Mutational analysis of an antibody Fv modelled against TFB5

The target was subunit TFB5 of the general transcription and DNA repair factor IIH, from Pleosporales.

Target sequence: MVKAIRGTLVKCDASIKAMLVDIDSKNNNEYIIEELDEEHILVKETKINQLKARLNEASCCMMKTHLKEPESSDSDS

Starting Fv: VH: EVQLVQSGAEVKKPGESLRISCKGSGYNFGDSFITWVRQMPGKGLEWMGRILPEIGFKNYSPSFQGHVTISADKSISTAYLQWSSLKASDTAMYYCARQSISEYGAFQYWGQGTLVTVSS VL: DIQMTQSPSSLSASVGDRVTITCRASQSISFELNWYQQKPGKAPKLLIYAASFLQSGVPSRFSGSGSGTDFTLTISSLQPEDFATYYCQQFLNKPRYTFGQGTKVEIK

Modelled complex:
Amino acid sequence: MVKAIRGTLVKCDASIKAMLVDIDSKNNNEYIIEELDEEHILVKETKINQLKARLNEASCCMMKTHLKEPESSDSDS
Amino acid sequence: EVQLVQSGAEVKKPGESLRISCKGSGYNFGDSFITWVRQMPGKGLEWMGRILPEIGFKNYSPSFQGHVTISADKSISTAYLQWSSLKASDTAMYYCARQSISEYGAFQYWGQGTLVTVSS
Amino acid sequence: DIQMTQSPSSLSASVGDRVTITCRASQSISFELNWYQQKPGKAPKLLIYAASFLQSGVPSRFSGSGSGTDFTLTISSLQPEDFATYYCQQFLNKPRYTFGQGTKVEIK
Repeated sequence: MVKAIRGTLVKCDASIKAMLVDIDSKNNNEYIIEELDEEHILVKETKINQLKARLNEASCCMMKTHLKEPESSDSDS
Repeated sequence: EVQLVQSGAEVKKPGESLRISCKGSGYNFGDSFITWVRQMPGKGLEWMGRILPEIGFKNYSPSFQGHVTISADKSISTAYLQWSSLKASDTAMYYCARQSISEYGAFQYWGQGTLVTVSS
Repeated sequence: DIQMTQSPSSLSASVGDRVTITCRASQSISFELNWYQQKPGKAPKLLIYAASFLQSGVPSRFSGSGSGTDFTLTISSLQPEDFATYYCQQFLNKPRYTFGQGTKVEIK
């Protein structure tokens, strides 16, 4: 039984996003949790490296990973 | 510890504007959706919409599209729900909830609620 | 949009009773369903996530089951503090998450 998995916000160009969505659709939607906007998708945290590998096989492009944003740069003290 | 603290109760007249707030602490505010849920007196829970503060991405339930505005200010870890013109039917309890980035969409942490009363 | 229908709308039961609440989705949602408890004047509390997983701190008398379109929340031995309204919530249709209409449980 698959448990819920944390997501990682990924920022990428629209063309790269289209490739990632295509890869995901051809793999039973195992990687992408949700498409947000033209440049952002949510990817399963445990699957992001595998998705990067598939993208690299297809195009030698590096997927830009948005692993974490700290609170705003002015939020501490 | 994760906390969501909402602004206090409001009493308003139809046609007035209103903005209520939800301040998050104990987590990276930008990395989670803040979701707004309405509960009319004696009624169930209604999902209104959400915002991901890191990028300003937001969606609305069709029932609330065009009637409310959801926004956030990351610098003060605060999300907002806003009406430009309140109606008497907006009388309800409004909750904010944190939805972590996750495939199961659970609302684990909730604010205490803000009661909005709209009457002449 | 996915409609969530709970039954019954309300029920009365005695302390110690086994209580079963059902939730039906208008289309298959696999396991993507959560259960919440709400006591009067309080915010909802997550009980069960992903159909059957018990949230930390929730008593083991609560359990969830089902998949597809039919889901069940069970309280094996009702306690006085379980007087509340219970909501299911689907999360398959992610920007438009929907709740069931609620089931009010009253203690005799």

The site comprised an N-terminal loop (K3 to R6) and strand residues G7 to L9, I33 to D37, H40 and L42. Numbering runs sequentially along each chain and follows no antibody scheme. All structures and binding outcomes were predicted, and none was checked by experiment.

In the starting model, heavy F33, L52, I55, F57 and I101 covered a largely hydrophobic patch formed by target L9, L36, H40 and L42. Heavy R50 formed a salt bridge with target E34, and in CDR-H3, heavy I101 and E103 made backbone hydrogen bonds to target G7 and I5. The light chain lay against the target's N-terminus and E34. Each trial was built on and compared with the best design so far, called the incumbent.

Trial 1 introduced light F31L in CDR-L1, which was predicted to be neutral. The phenylalanine had rested against target M1, whereas the leucine found no stable partner. Light F53 also lost M1, and heavy E103 lost its hold on target I5 and I33. The contact with M1, at a probably mobile chain end, appeared to be worth little. The starting design remained the incumbent.

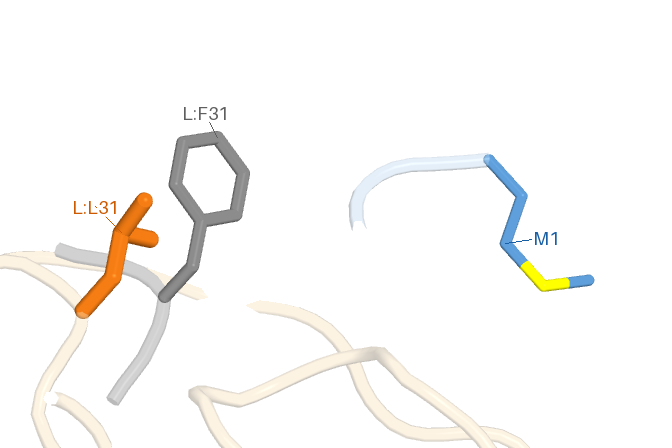
Light F31L is shown near target M1, with the old side chain in gray, the new one in orange and target residues in blue. Only one of the repeated predictions is pictured each time, with dashes for its possible hydrogen bonds; the text follows the consensus of the predictions, so the two can differ.

Trial 2 combined heavy Y27R, R50N and F57Y, and computed binding went down. Y27 in CDR-H1 had made no lasting contact, while in CDR-H2, R50 had paired with target E34 and F57 had lain against target L36. The variant could not be placed reliably on the target and was discarded. Loss of the salt bridge was a plausible cause, but the three mutations could not be separated.

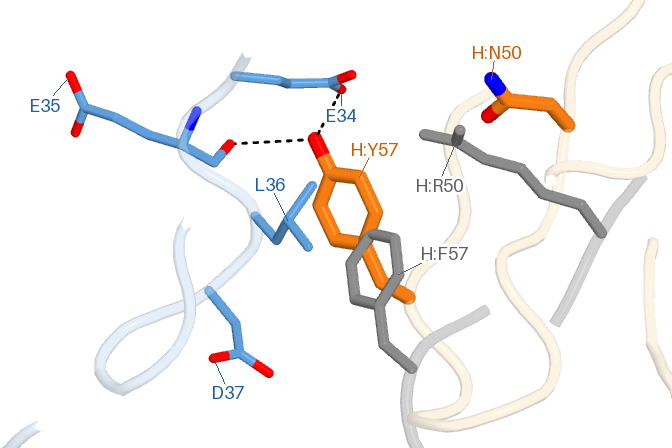
Heavy F57Y and R50N are shown with target E34, E35, L36 and D37.

In trial 3, heavy Y104F in CDR-H3 scored level with the incumbent and was not retained. The tyrosine had contacted target A4, and the phenylalanine reached both V2 and A4. Heavy S102 also gained A4, while heavy E103 lost target I33. In this arrangement the ring seemed sufficient without its hydroxyl.

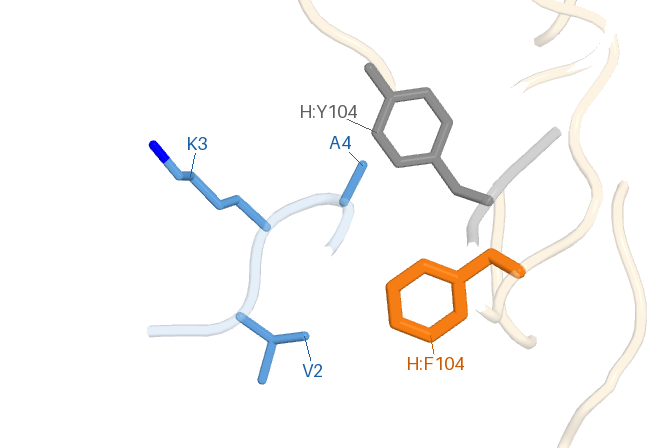
Heavy Y104F is shown beside target V2, K3 and A4.

Heavy A106R, in trial 4, gave a predicted gain and became the incumbent. Neither side chain at this CDR-H3 position made steady contact with the target, but the Fv shifted. Heavy E103 gave up its backbone hydrogen bond to target I5, its contact with I33 and its salt bridge to K44. Heavy Y104 took over the backbone bond and settled against I5 and I33. The arginine therefore probably acted indirectly, favoring an arrangement that seated an aromatic ring among hydrophobic target residues.

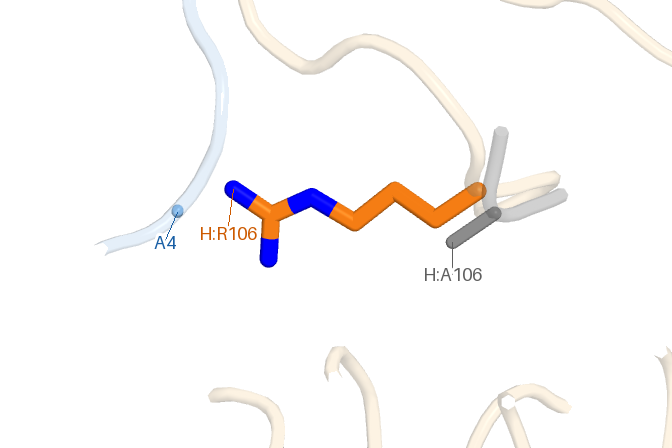
Heavy A106R is shown with target A4.

Trial 5 tested heavy F57Y alone, and it scored below the incumbent. The tyrosine still lay against target L36, but the Fv moved, heavy F33 lost L36, and heavy Y104 lost both its backbone bond and its packing with target I5. The added hydroxyl may have been hard to accommodate without disturbing the rest of the interface. F57 was kept.

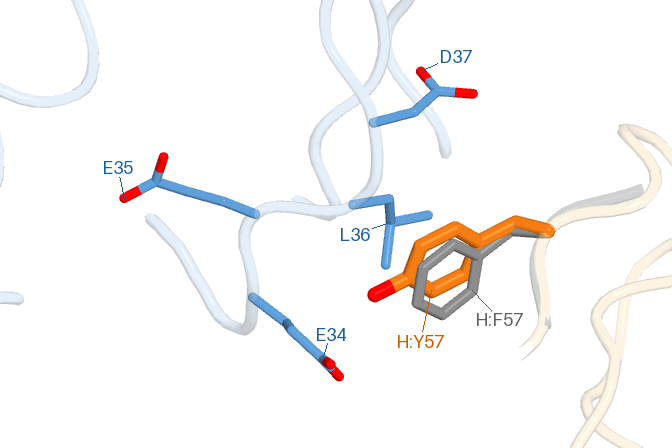
Heavy F57Y is shown with target E34, E35, L36 and D37, with the old binder superimposed on the new pose.

In trial 6, heavy R50S was predicted to be deleterious. Serine has neither the reach nor the charge to reproduce the arginine's salt bridge with target E34, and no dependable binding arrangement emerged. Together with trial 2, this suggested that a long, positively charged side chain was needed here, and R50 stayed.

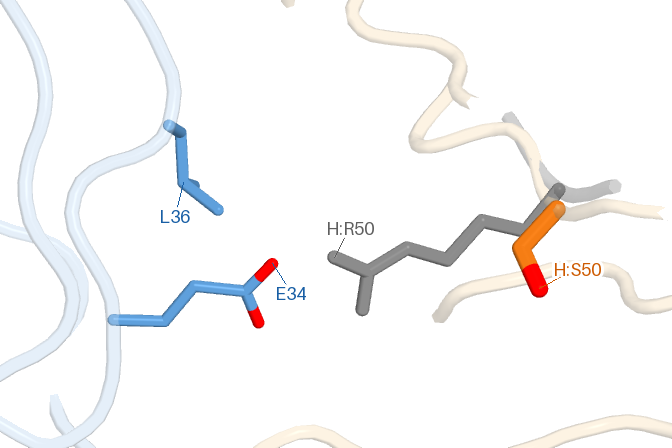
Heavy R50S is shown with target E34 and L36.

Trial 7 made heavy E103L, with a predicted loss. The glutamate had only grazed target I5, whereas the leucine packed against it and took its backbone hydrogen bond. In the shifted complex, heavy Y104 lost that bond, its contact with target I33 and a hydrogen bond to E34, and moved back toward A4. New contacts from heavy I55 to target L9 and from heavy F57 to D37 did not compensate. A hydrophobic residue at 103 apparently competed with Y104 for I5, and the mutation was dropped.

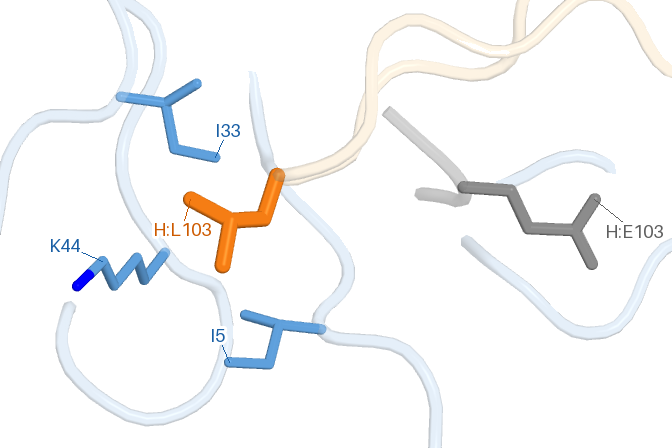
Heavy E103L is shown with target I5, I33 and K44, with the old binder overlaid on the new pose.

With heavy F33H in trial 8, computed binding fell sharply. This CDR-H1 phenylalanine had lain across target L36 and L42, and the histidine variant had no well-defined position on the target. A smaller, polar ring was probably a poor partner for two leucines. The incumbent was unchanged.

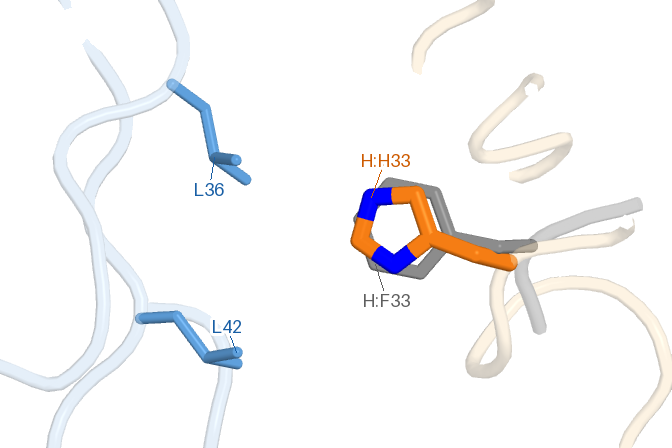
Heavy F33H is shown with target L36 and L42.

Trial 9 combined heavy S102P, heavy Y104D and light K94N, and it scored far below the incumbent. S102 had lightly brushed target I5 to G7. Y104 had bonded to the I5 backbone and to E34 while nestling against I5, I33 and L42. K94, in CDR-L3, had bonded to the I33 backbone and lain along E34. No reliable complex was obtained, and the set was rejected. Proline could have distorted CDR-H3, aspartate replaced a well-packed ring with a charge, and asparagine shortened the reach from CDR-L3, but their individual effects were unresolved.

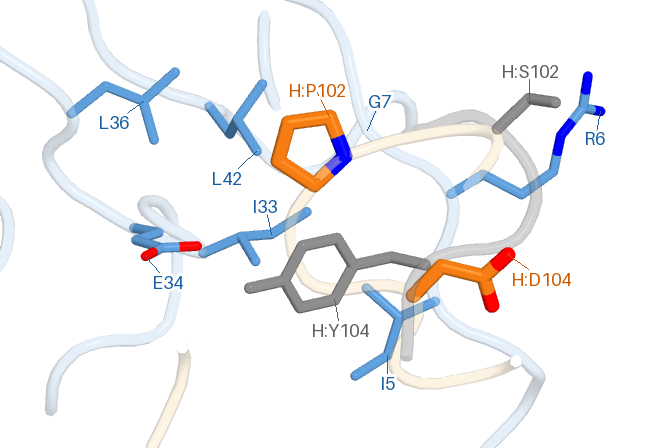
Heavy Y104D and S102P are shown with target I5 to G7, I33, E34, L36 and L42, with the variant placed on the earlier design's pose.

Light F53I, in trial 10, was predicted to be harmless. The CDR-L2 phenylalanine had made only marginal contact with target V2, and the isoleucine packed against it more fully. As in trial 1, a change in hydrophobic contact at the tip of the target seemed to matter little. The mutation was not carried forward.

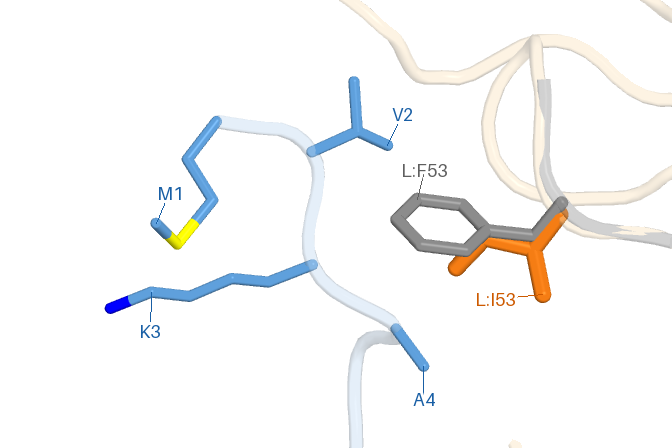
Light F53I is shown with target M1, V2, K3 and A4.

In trial 11, light E32G was predicted to be harmful and was discarded. The CDR-L1 glutamate had only skimmed target I5, and glycine made no steady contact, yet the Fv shifted toward its starting arrangement. Heavy E103 recovered the I5 backbone bond and the K44 salt bridge, while heavy Y104 left I5 and I33 for A4. E32 may thus have supported the placement of CDR-H3 indirectly.

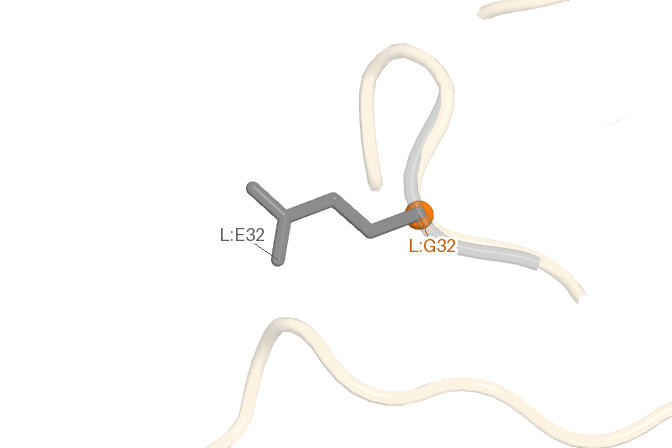
Light E32G is shown with the old binder superimposed on the new pose and no target residue near enough to be drawn.

Trial 12 joined heavy F33I, I101H and S102T, producing a large predicted loss. F33 had covered target L36 and L42, I101 had contacted L9 and L42 and bonded to the G7 backbone, and S102 had lain loosely along I5 to G7. The variant could not be docked with confidence and was rejected. Altering two of the residues that covered L42 was a likely cause, although no single mutation could be blamed.

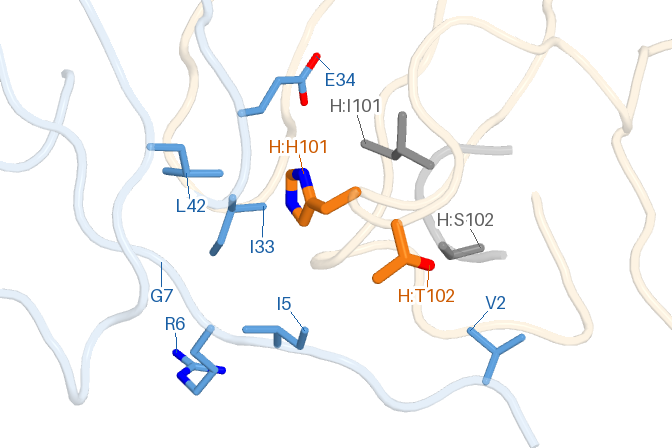
Heavy I101H and S102T are shown with target V2, I5, R6, G7, I33, E34 and L42.

Light F31Y, in trial 13, left computed binding essentially unchanged. In this incumbent, F31 had no persistent contact with the target, and the tyrosine made none either, so the added hydroxyl presumably had little to act on. The phenylalanine was kept.

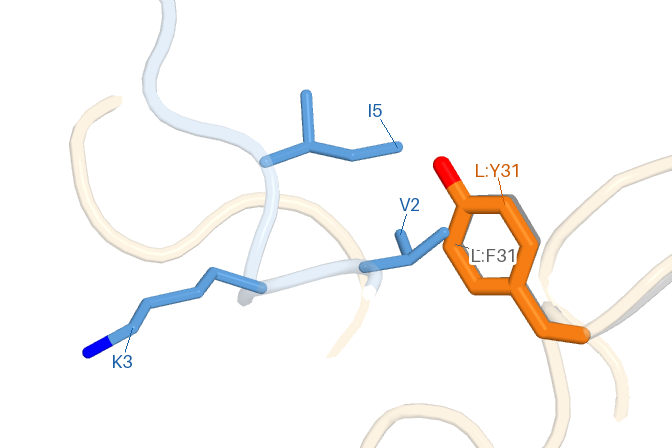
Light F31Y is shown with target V2, K3 and I5, with the old binder overlaid on the new pose.

Trial 14 tested heavy Y104E, which was predicted to be strongly deleterious. The tyrosine had filled the space among target I5, I33 and L42 and hydrogen-bonded to E34 and the I5 backbone. The glutamate variant gave no trustworthy complex. A carboxylate would be poorly solvated among these side chains and repelled by E34, which would also fit the aspartate in trial 9 and the earlier tolerance of phenylalanine. Y104 was retained.

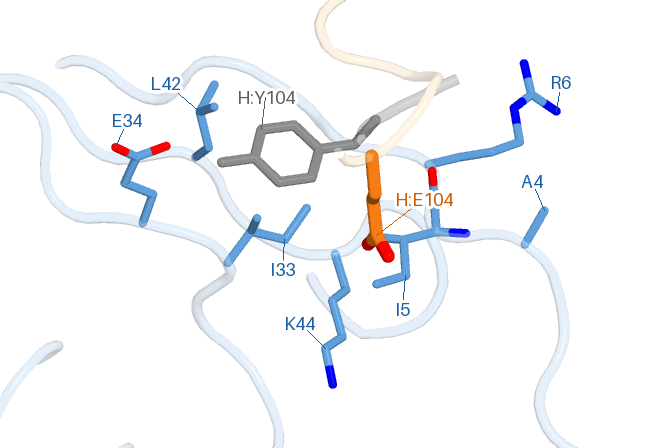
Heavy Y104E is shown with target A4, I5, R6, I33, E34, L42 and K44, with the variant placed on the earlier design's pose.

Trial 15 combined heavy S102T, light F53S and light K94R, and computed binding went up. The threonine brushed target I5 to G7 as the serine had. Light S53 gave up the marginal contact with target V2, and light R94 did not maintain the lysine's contacts with I33 and E34. The new contacts arose elsewhere, with light F31 and A50 both meeting target K3. Removing the bulky F53 may have made room for K3, but no mutation was isolated and the contacts did not clearly explain the gain. All three entered the new incumbent.

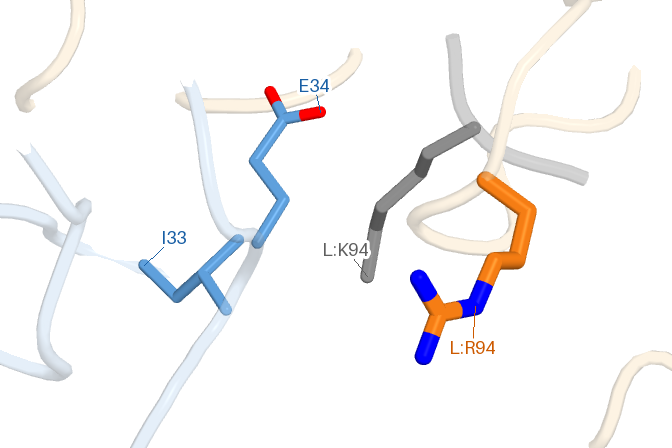
Light K94R is shown with target I33 and E34.

In trial 16, heavy F57G with light F31S and N93D scored well below the incumbent, a large drop. Heavy F57 had covered target L36 and light F31 had contacted K3, while light N93 had no regular partner. The variant's position on the target was uncertain, and it was set aside. Two aromatic contacts had been stripped away and an acidic residue added to the loop facing target E34, and any of these could have contributed.

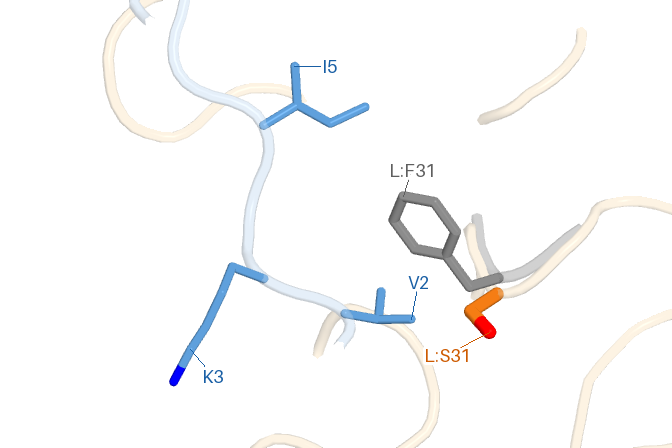
Light F31S is shown with target V2, K3 and I5.

Heavy S32Y, in trial 17, brought a large predicted loss and was rejected. The CDR-H1 serine had no stable target contact, and the variant yielded no reliable complex, so the contacts offered no explanation. A bulky ring next to heavy F33 might have disturbed the loop.

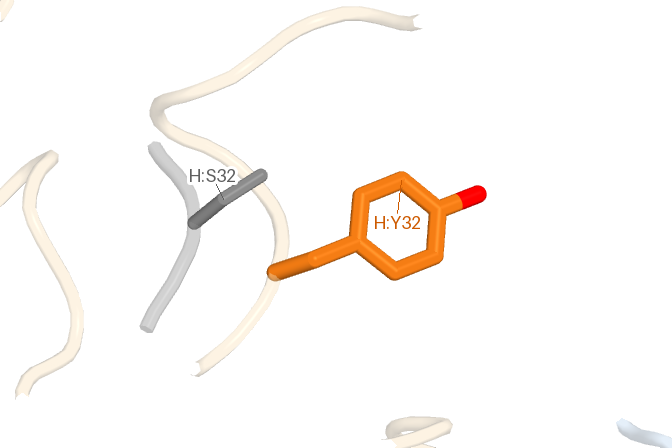
Heavy S32Y is shown, with no target residue close enough to appear.

In trial 18, light P95K was predicted to be beneficial and became the incumbent. The CDR-L3 proline had not engaged the target, whereas the lysine formed a salt bridge with E34 and a hydrogen bond to the E35 backbone. Light R94 now bonded to the target I33 backbone, and heavy I55 gained L36, although heavy F33 lost L36 and heavy L52 lost L9. The gain probably came from adding positive charge at this acidic strand, perhaps helped by a more flexible loop.

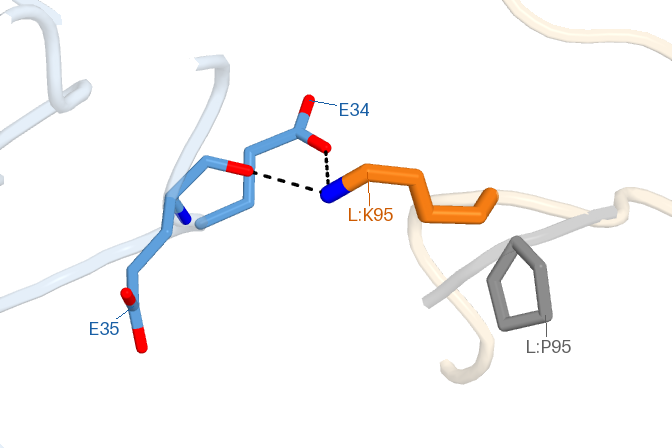
Light P95K is shown with target E34 and E35.

The best design overall was that of trial 18, carrying heavy S102T and A106R and light F53S, K94R and P95K. Its predicted binding was far above that of the start, and its interface was modelled with moderate confidence.

Final Fv: VH: EVQLVQSGAEVKKPGESLRISCKGSGYNFGDSFITWVRQMPGKGLEWMGRILPEIGFKNYSPSFQGHVTISADKSISTAYLQWSSLKASDTAMYYCARQSITEYGRFQYWGQGTLVTVSS VL: DIQMTQSPSSLSASVGDRVTITCRASQSISFELNWYQQKPGKAPKLLIYAASSLQSGVPSRFSGSGSGTDFTLTISSLQPEDFATYYCQQFLNRKRYTFGQGTKVEIK

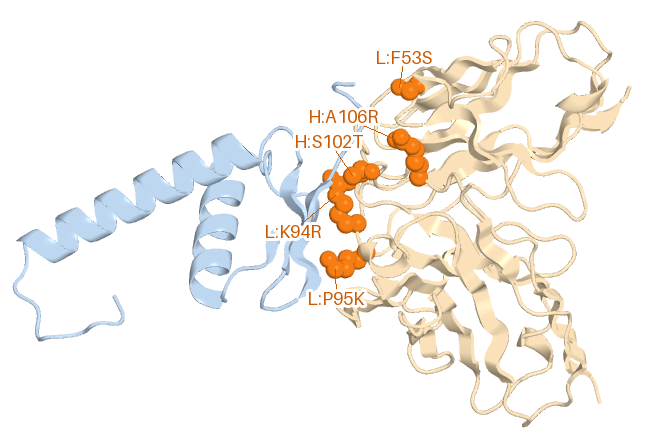
The whole final complex is shown with the target in pale blue, the binder in pale orange and the side chains that differ from the start as orange spheres.

The predictions favored a hydrophobic heavy-chain core flanked by positive charge. Target L36 and L42 were best covered by phenylalanines at heavy 57 and 33, supported by isoleucines at heavy 55 and 101. CDR-H3 paired with the target backbone through heavy I101 at G7 and heavy Y104 at I5, with the tyrosine ring against I5, I33 and L42. That placement appeared to depend on heavy R106 and light E32, despite their minimal target contact. Target E34 favored long basic side chains at heavy 50 and light 95, with light R94 alongside. Light F31, A50 and S52 met target K3, but single substitutions at light 31 and 53 made little difference. The predictions argued against an acidic residue at heavy 104, histidine at heavy 33, tyrosine at heavy 32 or 57, a short neutral residue at heavy 50, and changes that drew Y104 away from I5, such as leucine at heavy 103 or glycine at light 32.